Biochemist: Which surface does this 67-residue minibinder cover on its target, a leucine-rich repeat protein from Listeria ivanovii?

The target sequence is: MLQPLYKKTSVLEKPTPINQVFPDANLAKVMKKYLKKKHVTDVVSQIELDKLEEVQANDKDIQSIEGLQYLPNLIILHLADNQISDIRPLENATHLIELCLDSNELTDISPLAKLKELEMLSITNNKVRDITLILQLKNLRAFYWDEK

The starting binder is: DKAREEFVKSLKKKLEEEFGNLDFVKLEAKDGGIPLGFEFARDDPDMNEIKEFIINNLQSFLDKLYQ

Backbone model:
Amino acid sequence: MLQPLYKKTSVLEKPTPINQVFPDANLAKVMKKYLKKKHVTDVVSQIELDKLEEVQANDKDIQSIEGLQYLPNLIILHLADNQISDIRPLENATHLIELCLDSNELTDISPLAKLKELEMLSITNNKVRDITLILQLKNLRAFYWDEK
Amino acid sequence: DKAREEFVKSLKKKLEEEFGNLDFVKLEAKDGGIPLGFEFARDDPDMNEIKEFIINNLQSFLDKLYQ
């Protein structure tokens, strides 16, 4: 039986400054508030990250969501009105139920293929050309798309 | 956009022909309400088939826009 390389992903090995976990300064500021820290240079542990189930980060001038791969228990994520193009950090956020990525710079939503618990997905005002992977999302009850 | 409005009108007609009255499913052109897509107000035994029909038609429409 082959052990996939992807099973050793997305766990912090030691407490790490918030602004190193989340290199995007605007995302780091949002996460600082959710983690109840005073400075983006304060450290965060994987135990603390595991407790986060909801992040609201609409209209925060975010360009990169690097670091969100360390949030395995997210249920609700709102990232509308940012400048995001790479959503690979979400590929293992398998507990997501509600995801809003409206008004970003997305072209490839293939990272969402494993998010089987999604019930609501909104990707309006992006540049996505292939939506057929939505058929793999069996729990999806609301889906919103529009071209940019 | 006239193309989007005609697509939605055509899709609603095709859905009614294939599945009958779908009062629990919303499809809207952007100017008239929610964006393109679907909202299911309740479960339906045919929900996956309806989703497949909608998504395949949306993908066809999208493919035409980028030709």

Structural biologist: It covers a strand near the end of the target sequence, with a neighboring helix and loops. The binder's second strand pairs with target F143 and W145 through backbone hydrogen bonds, while its second helix lies across target I131, I134 and L135. These structures and all effects on binding are computed, so they are plausible estimates rather than measurements.

Biochemist: What does G to S at position 33 of the binder do?

Structural biologist: It is predicted to be neutral. Neither residue keeps a contact with the target from this spot in the second strand. Binder R4 loses its salt bridge to target E147 at no evident cost, and the start remains the running best.

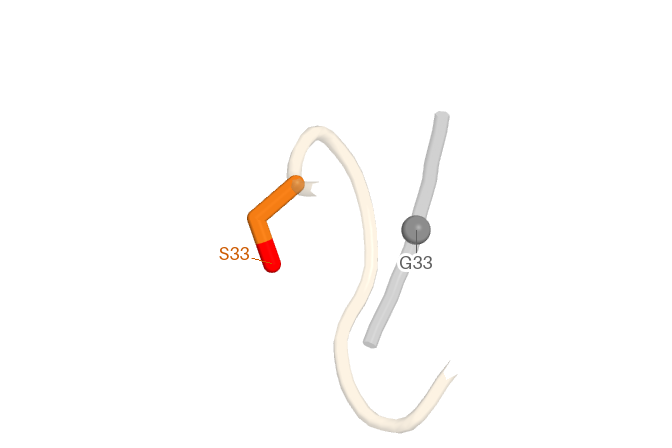
G to S at position 33, with the old residue gray and the new orange; target residues, blue in close-ups, are too distant to appear. In every panel, a dashed line is a polar contact in that particular model; the discussion ignores those that don't recur across predictions.

Biochemist: And I to V at position 55, in the second helix?

Structural biologist: Predicted affinity hardly moves. Valine, one carbon smaller, keeps target I134 and L135 but loses I131 and F143. New packing elsewhere, including binder F38 against target I134, may compensate. Isoleucine stays.

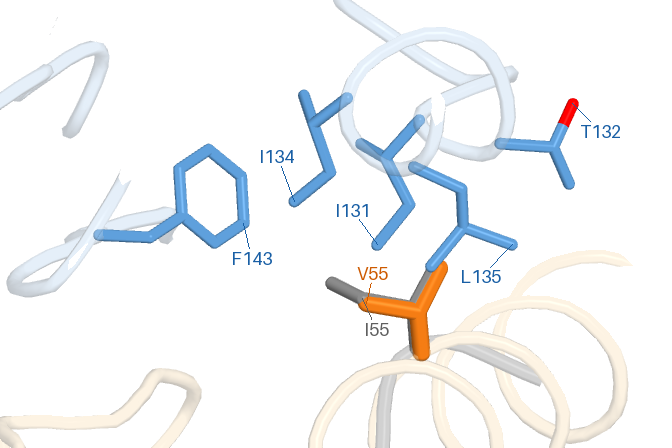
I to V at position 55, with target I131, T132, I134, L135 and F143.

Biochemist: How does E to V at position 52 fare?

Structural biologist: This design is computed to be level with the running best, so it is set aside. Both side chains rest against target L135 from the second helix, suggesting that the contact needs no charge.

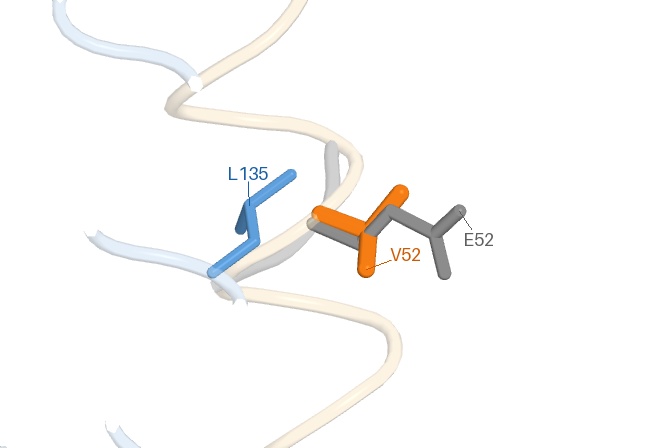
E to V at position 52, beside target L135.

Biochemist: What about L to Q at position 65?

Structural biologist: There is no predicted gain or loss, and leucine stays. Near the helix's end, it only grazes target E147, and glutamine makes no lasting contact, so little seems at stake.

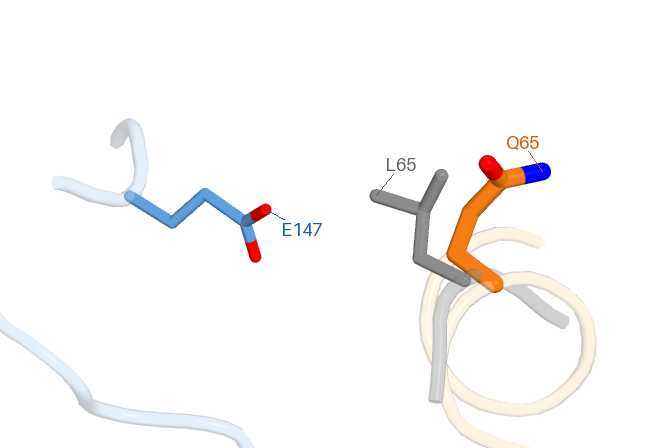
L to Q at position 65, near target E147.

Biochemist: And F to L at position 40, in the loop after the second strand?

Structural biologist: Predicted affinity falls. Binder F40 makes a backbone hydrogen bond with target R141, whereas the leucine design cannot be placed reliably. Leucine has the same backbone, so perhaps the ring helps position the loop.

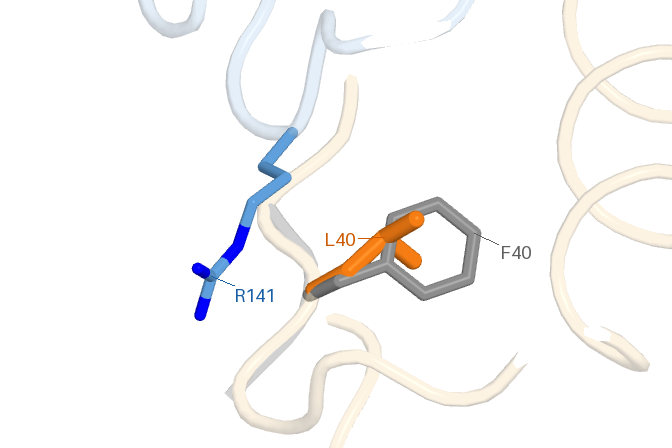
F to L at position 40, with target R141.

Biochemist: What comes of L to H at position 58, in the second helix?

Structural biologist: It is predicted to be deleterious. Leucine sits against target I131; histidine instead touches and hydrogen-bonds to target W145. Binder F38 also loses its packing with target L140 and A142. A polar ring may suit this greasy patch poorly, despite the added bond.

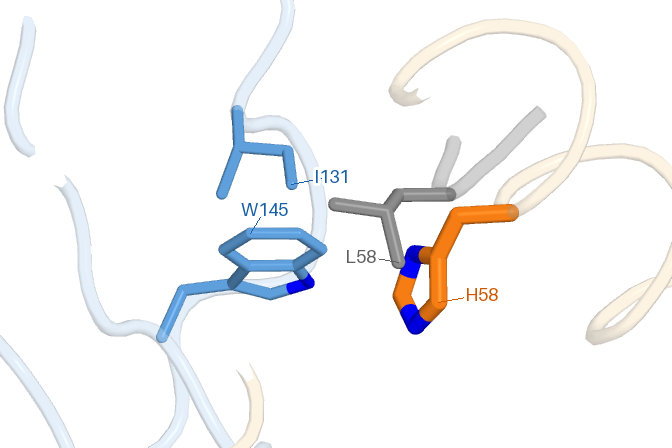
L to H at position 58, with target I131 and W145.

Biochemist: And next door, Q to K at position 59?

Structural biologist: That is a predicted loss. Glutamine hydrogen-bonds to the backbone of target R129 and I131 and nestles against D130, I131 and T132. Lysine keeps only the T132 contact. An amide can both donate and accept hydrogen bonds, which probably suits this exposed backbone better than an amine that only donates.

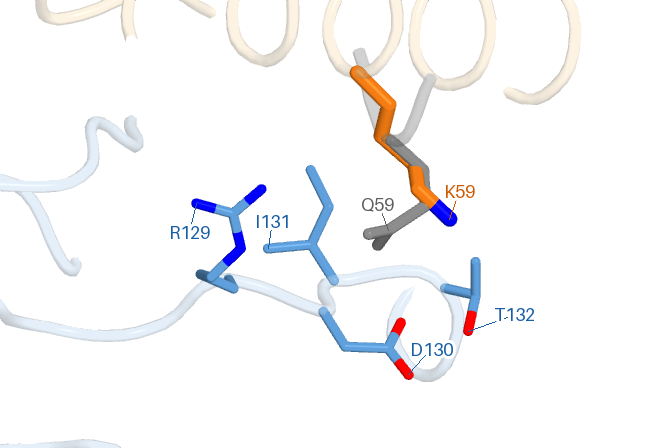
Q to K at position 59, with target R129 through T132.

Biochemist: How about L to K at position 58?

Structural biologist: The substitution is computed to be unfavorable. Contact shifts from target I131 to W145, and binder R4 loses its salt bridge to target D146. Placing a charge among hydrophobic side chains is plausibly costly.

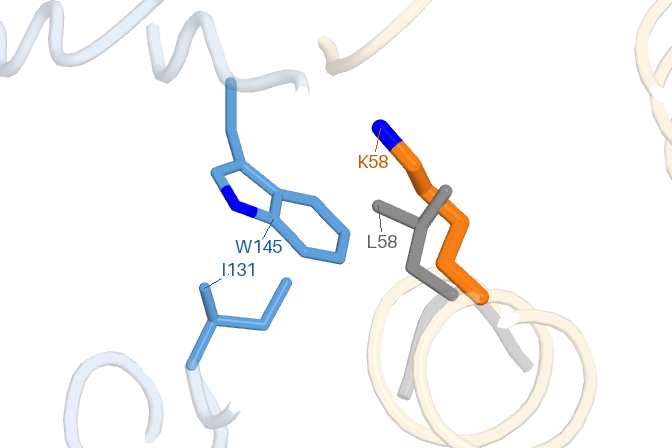
L to K at position 58, with target I131 and W145.

Biochemist: What does E to Q at position 52 give?

Structural biologist: Predicted affinity holds steady, and glutamate stays. Glutamine removes the charge and keeps the contact with target L135, as valine does, so this position appears tolerant.

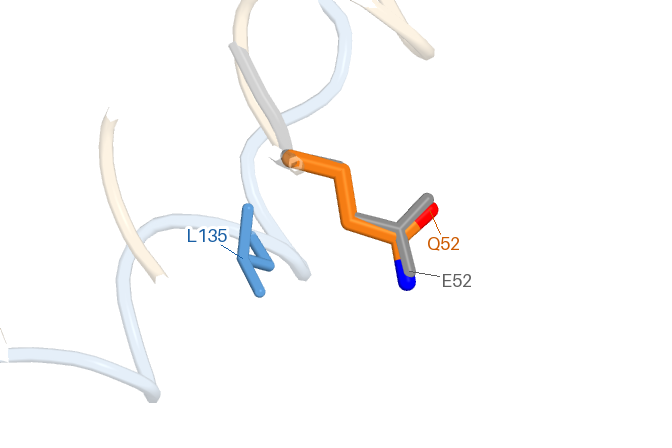
E to Q at position 52, beside target L135.

Biochemist: And D to G at position 31?

Structural biologist: It is predicted to be neutral and is not kept. This binder loop position has no persistent target contact with either residue, which may explain why the side chain is dispensable.

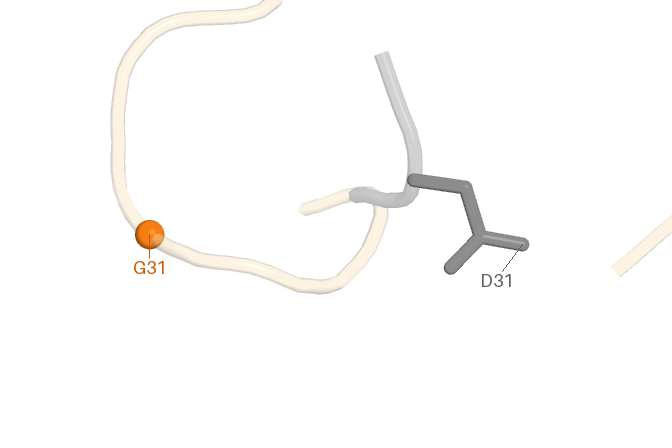
D to G at position 31, with the old binder overlaid on the new pose and no target residue near enough to show.

Biochemist: What happens with L to W at position 58?

Structural biologist: Predicted affinity drops. Tryptophan retains target I131 and adds W145, while binder F38 loses target L140. The contacts alone don't explain the drop, though the bulky ring may fit less well than leucine.

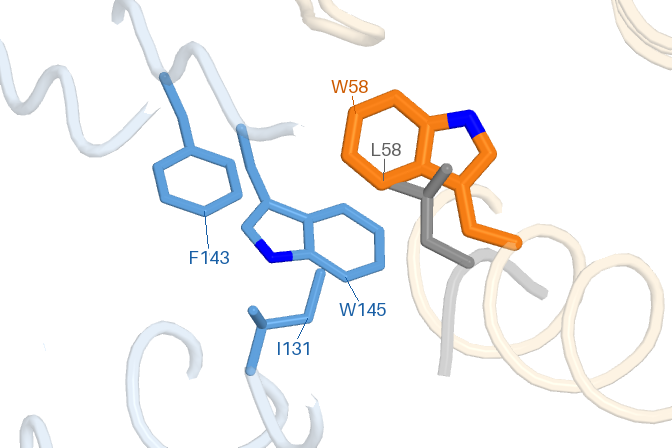
L to W at position 58, with target I131, F143 and W145.

Biochemist: And Q to R at position 59?

Structural biologist: This is computed to be unfavorable. No trustworthy pose emerges, so the new contacts are unknown. Like lysine, arginine may be unable to reproduce glutamine's bonds to the backbone of target R129 and I131.

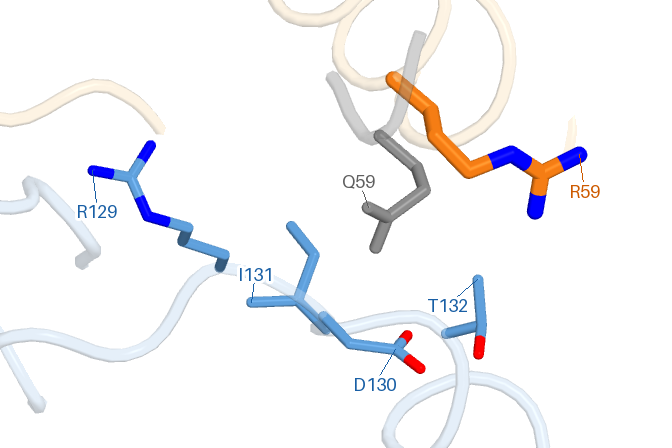
Q to R at position 59, with target R129 through T132.

Biochemist: What about L to R at position 58?

Structural biologist: It brings a predicted loss. Leucine's contact with target I131 gives way to an uncertain placement of the binder. Together with histidine, lysine and tryptophan, this suggests a preference for a medium-sized aliphatic side chain.

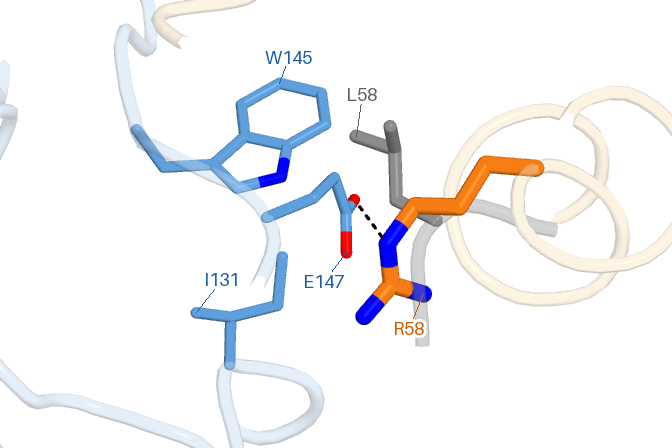
L to R at position 58, with target I131, W145 and E147.

Biochemist: How does F to G at position 38, in the second strand, turn out?

Structural biologist: Predicted affinity falls sharply. Phenylalanine lies against target L140, R141, A142 and F143, and its backbone pairs with F143. With glycine, the complex cannot be modelled with confidence. Removing the ring probably empties a central packing site and loosens the strand. The start is still the running best.

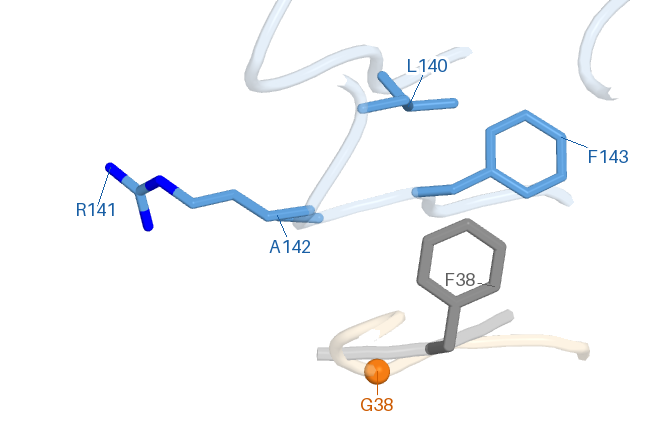
F to G at position 38, with target L140 through F143.

Biochemist: And G to H at position 37?

Structural biologist: That is a large predicted gain, and this design becomes the running best. Glycine only brushes target F143, whereas histidine settles against Y144. Binder I34 gains backbone hydrogen bonding to target E147, and binder L36 reaches target F143. The salt bridges from binder R4 and D43 to target D146 and R141 disappear, as does binder F38's contact with target L140. Replacing flexible glycine may both steady the strand and extend its pairing.

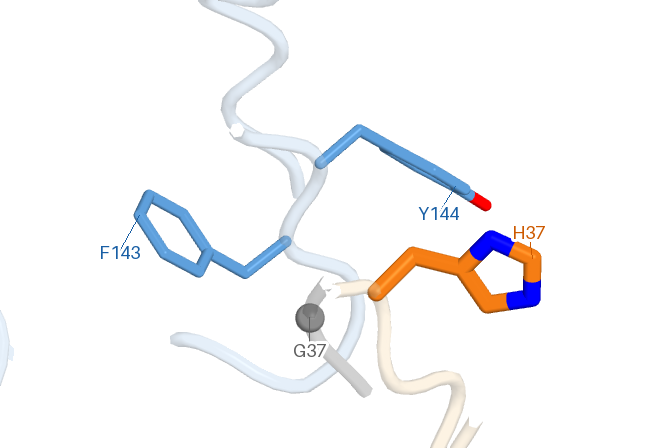
G to H at position 37, with target F143 and Y144.

Biochemist: With H37 in place, what does P to I at position 35 do?

Structural biologist: It is predicted to be beneficial and joins the running best. Proline rests against target D146, while isoleucine only skims W145 and D146, so direct contacts don't account for the gain. Isoleucine generally suits strands better than proline, which may be the reason.

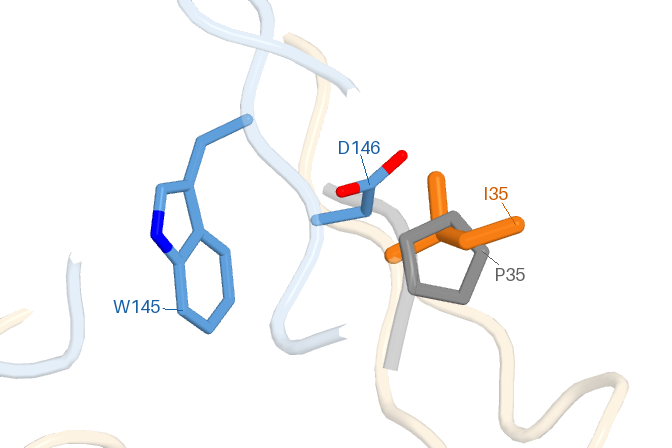
P to I at position 35, with target W145 and D146.

Biochemist: And Y to D at position 66, on that design?

Structural biologist: Predicted affinity is essentially unchanged, so tyrosine stays. From the end of the second helix, it touches target R129 and E147 and hydrogen-bonds to E147. Aspartate trades these for a salt bridge with R129, while binder R4 comes near that same positive charge. The effects may cancel.

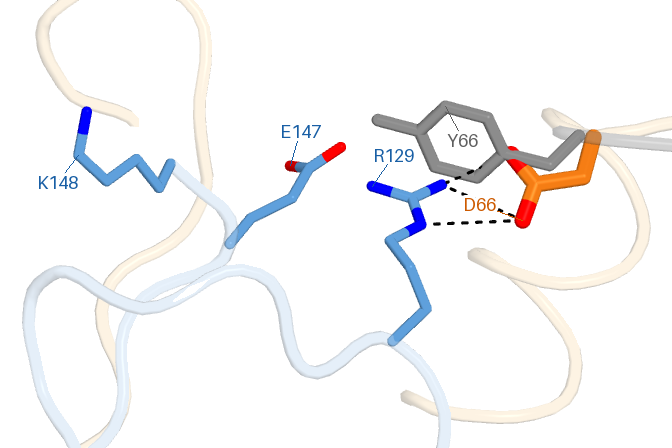
Y to D at position 66, with target R129, E147 and K148.

Biochemist: Which design is best overall?

Structural biologist: The one combining G to H at position 37 with P to I at position 35. It is predicted to be far better than the start, and its interface is modelled with confidence.

Its sequence is: DKAREEFVKSLKKKLEEEFGNLDFVKLEAKDGGIILHFEFARDDPDMNEIKEFIINNLQSFLDKLYQ

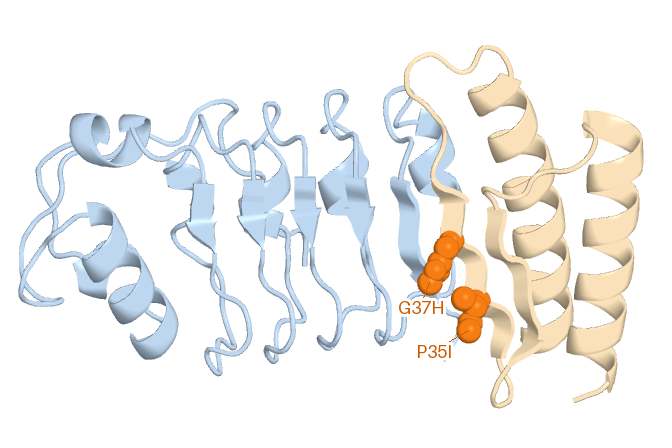
The final complex, with the target pale blue, the binder pale orange and the substituted side chains, I35 and H37, as orange spheres.

Biochemist: So what does this target want from a binder?

Structural biologist: The predictions favor a strand and adjoining loop whose backbone pairs with target E147, W145, F143 and R141 through binder I34, L36, F38 and F40. Along that stretch they favor phenylalanine at 38 and 40, histidine at 37 against target Y144, and isoleucine over proline at 35.

On the helix, they favor leucine at 58, which meets target W145 in the final design, and glutamine at 59 to bond with the target's backbone. Either isoleucine or valine at 55 covers the hydrophobic patch, and positions 31, 33, 52, 65 and 66 tolerate the substitutions tried. The predictions argue against glycine at 37 or 38, leucine at 40, polar, positive or oversized side chains at 58, and long positive ones at 59.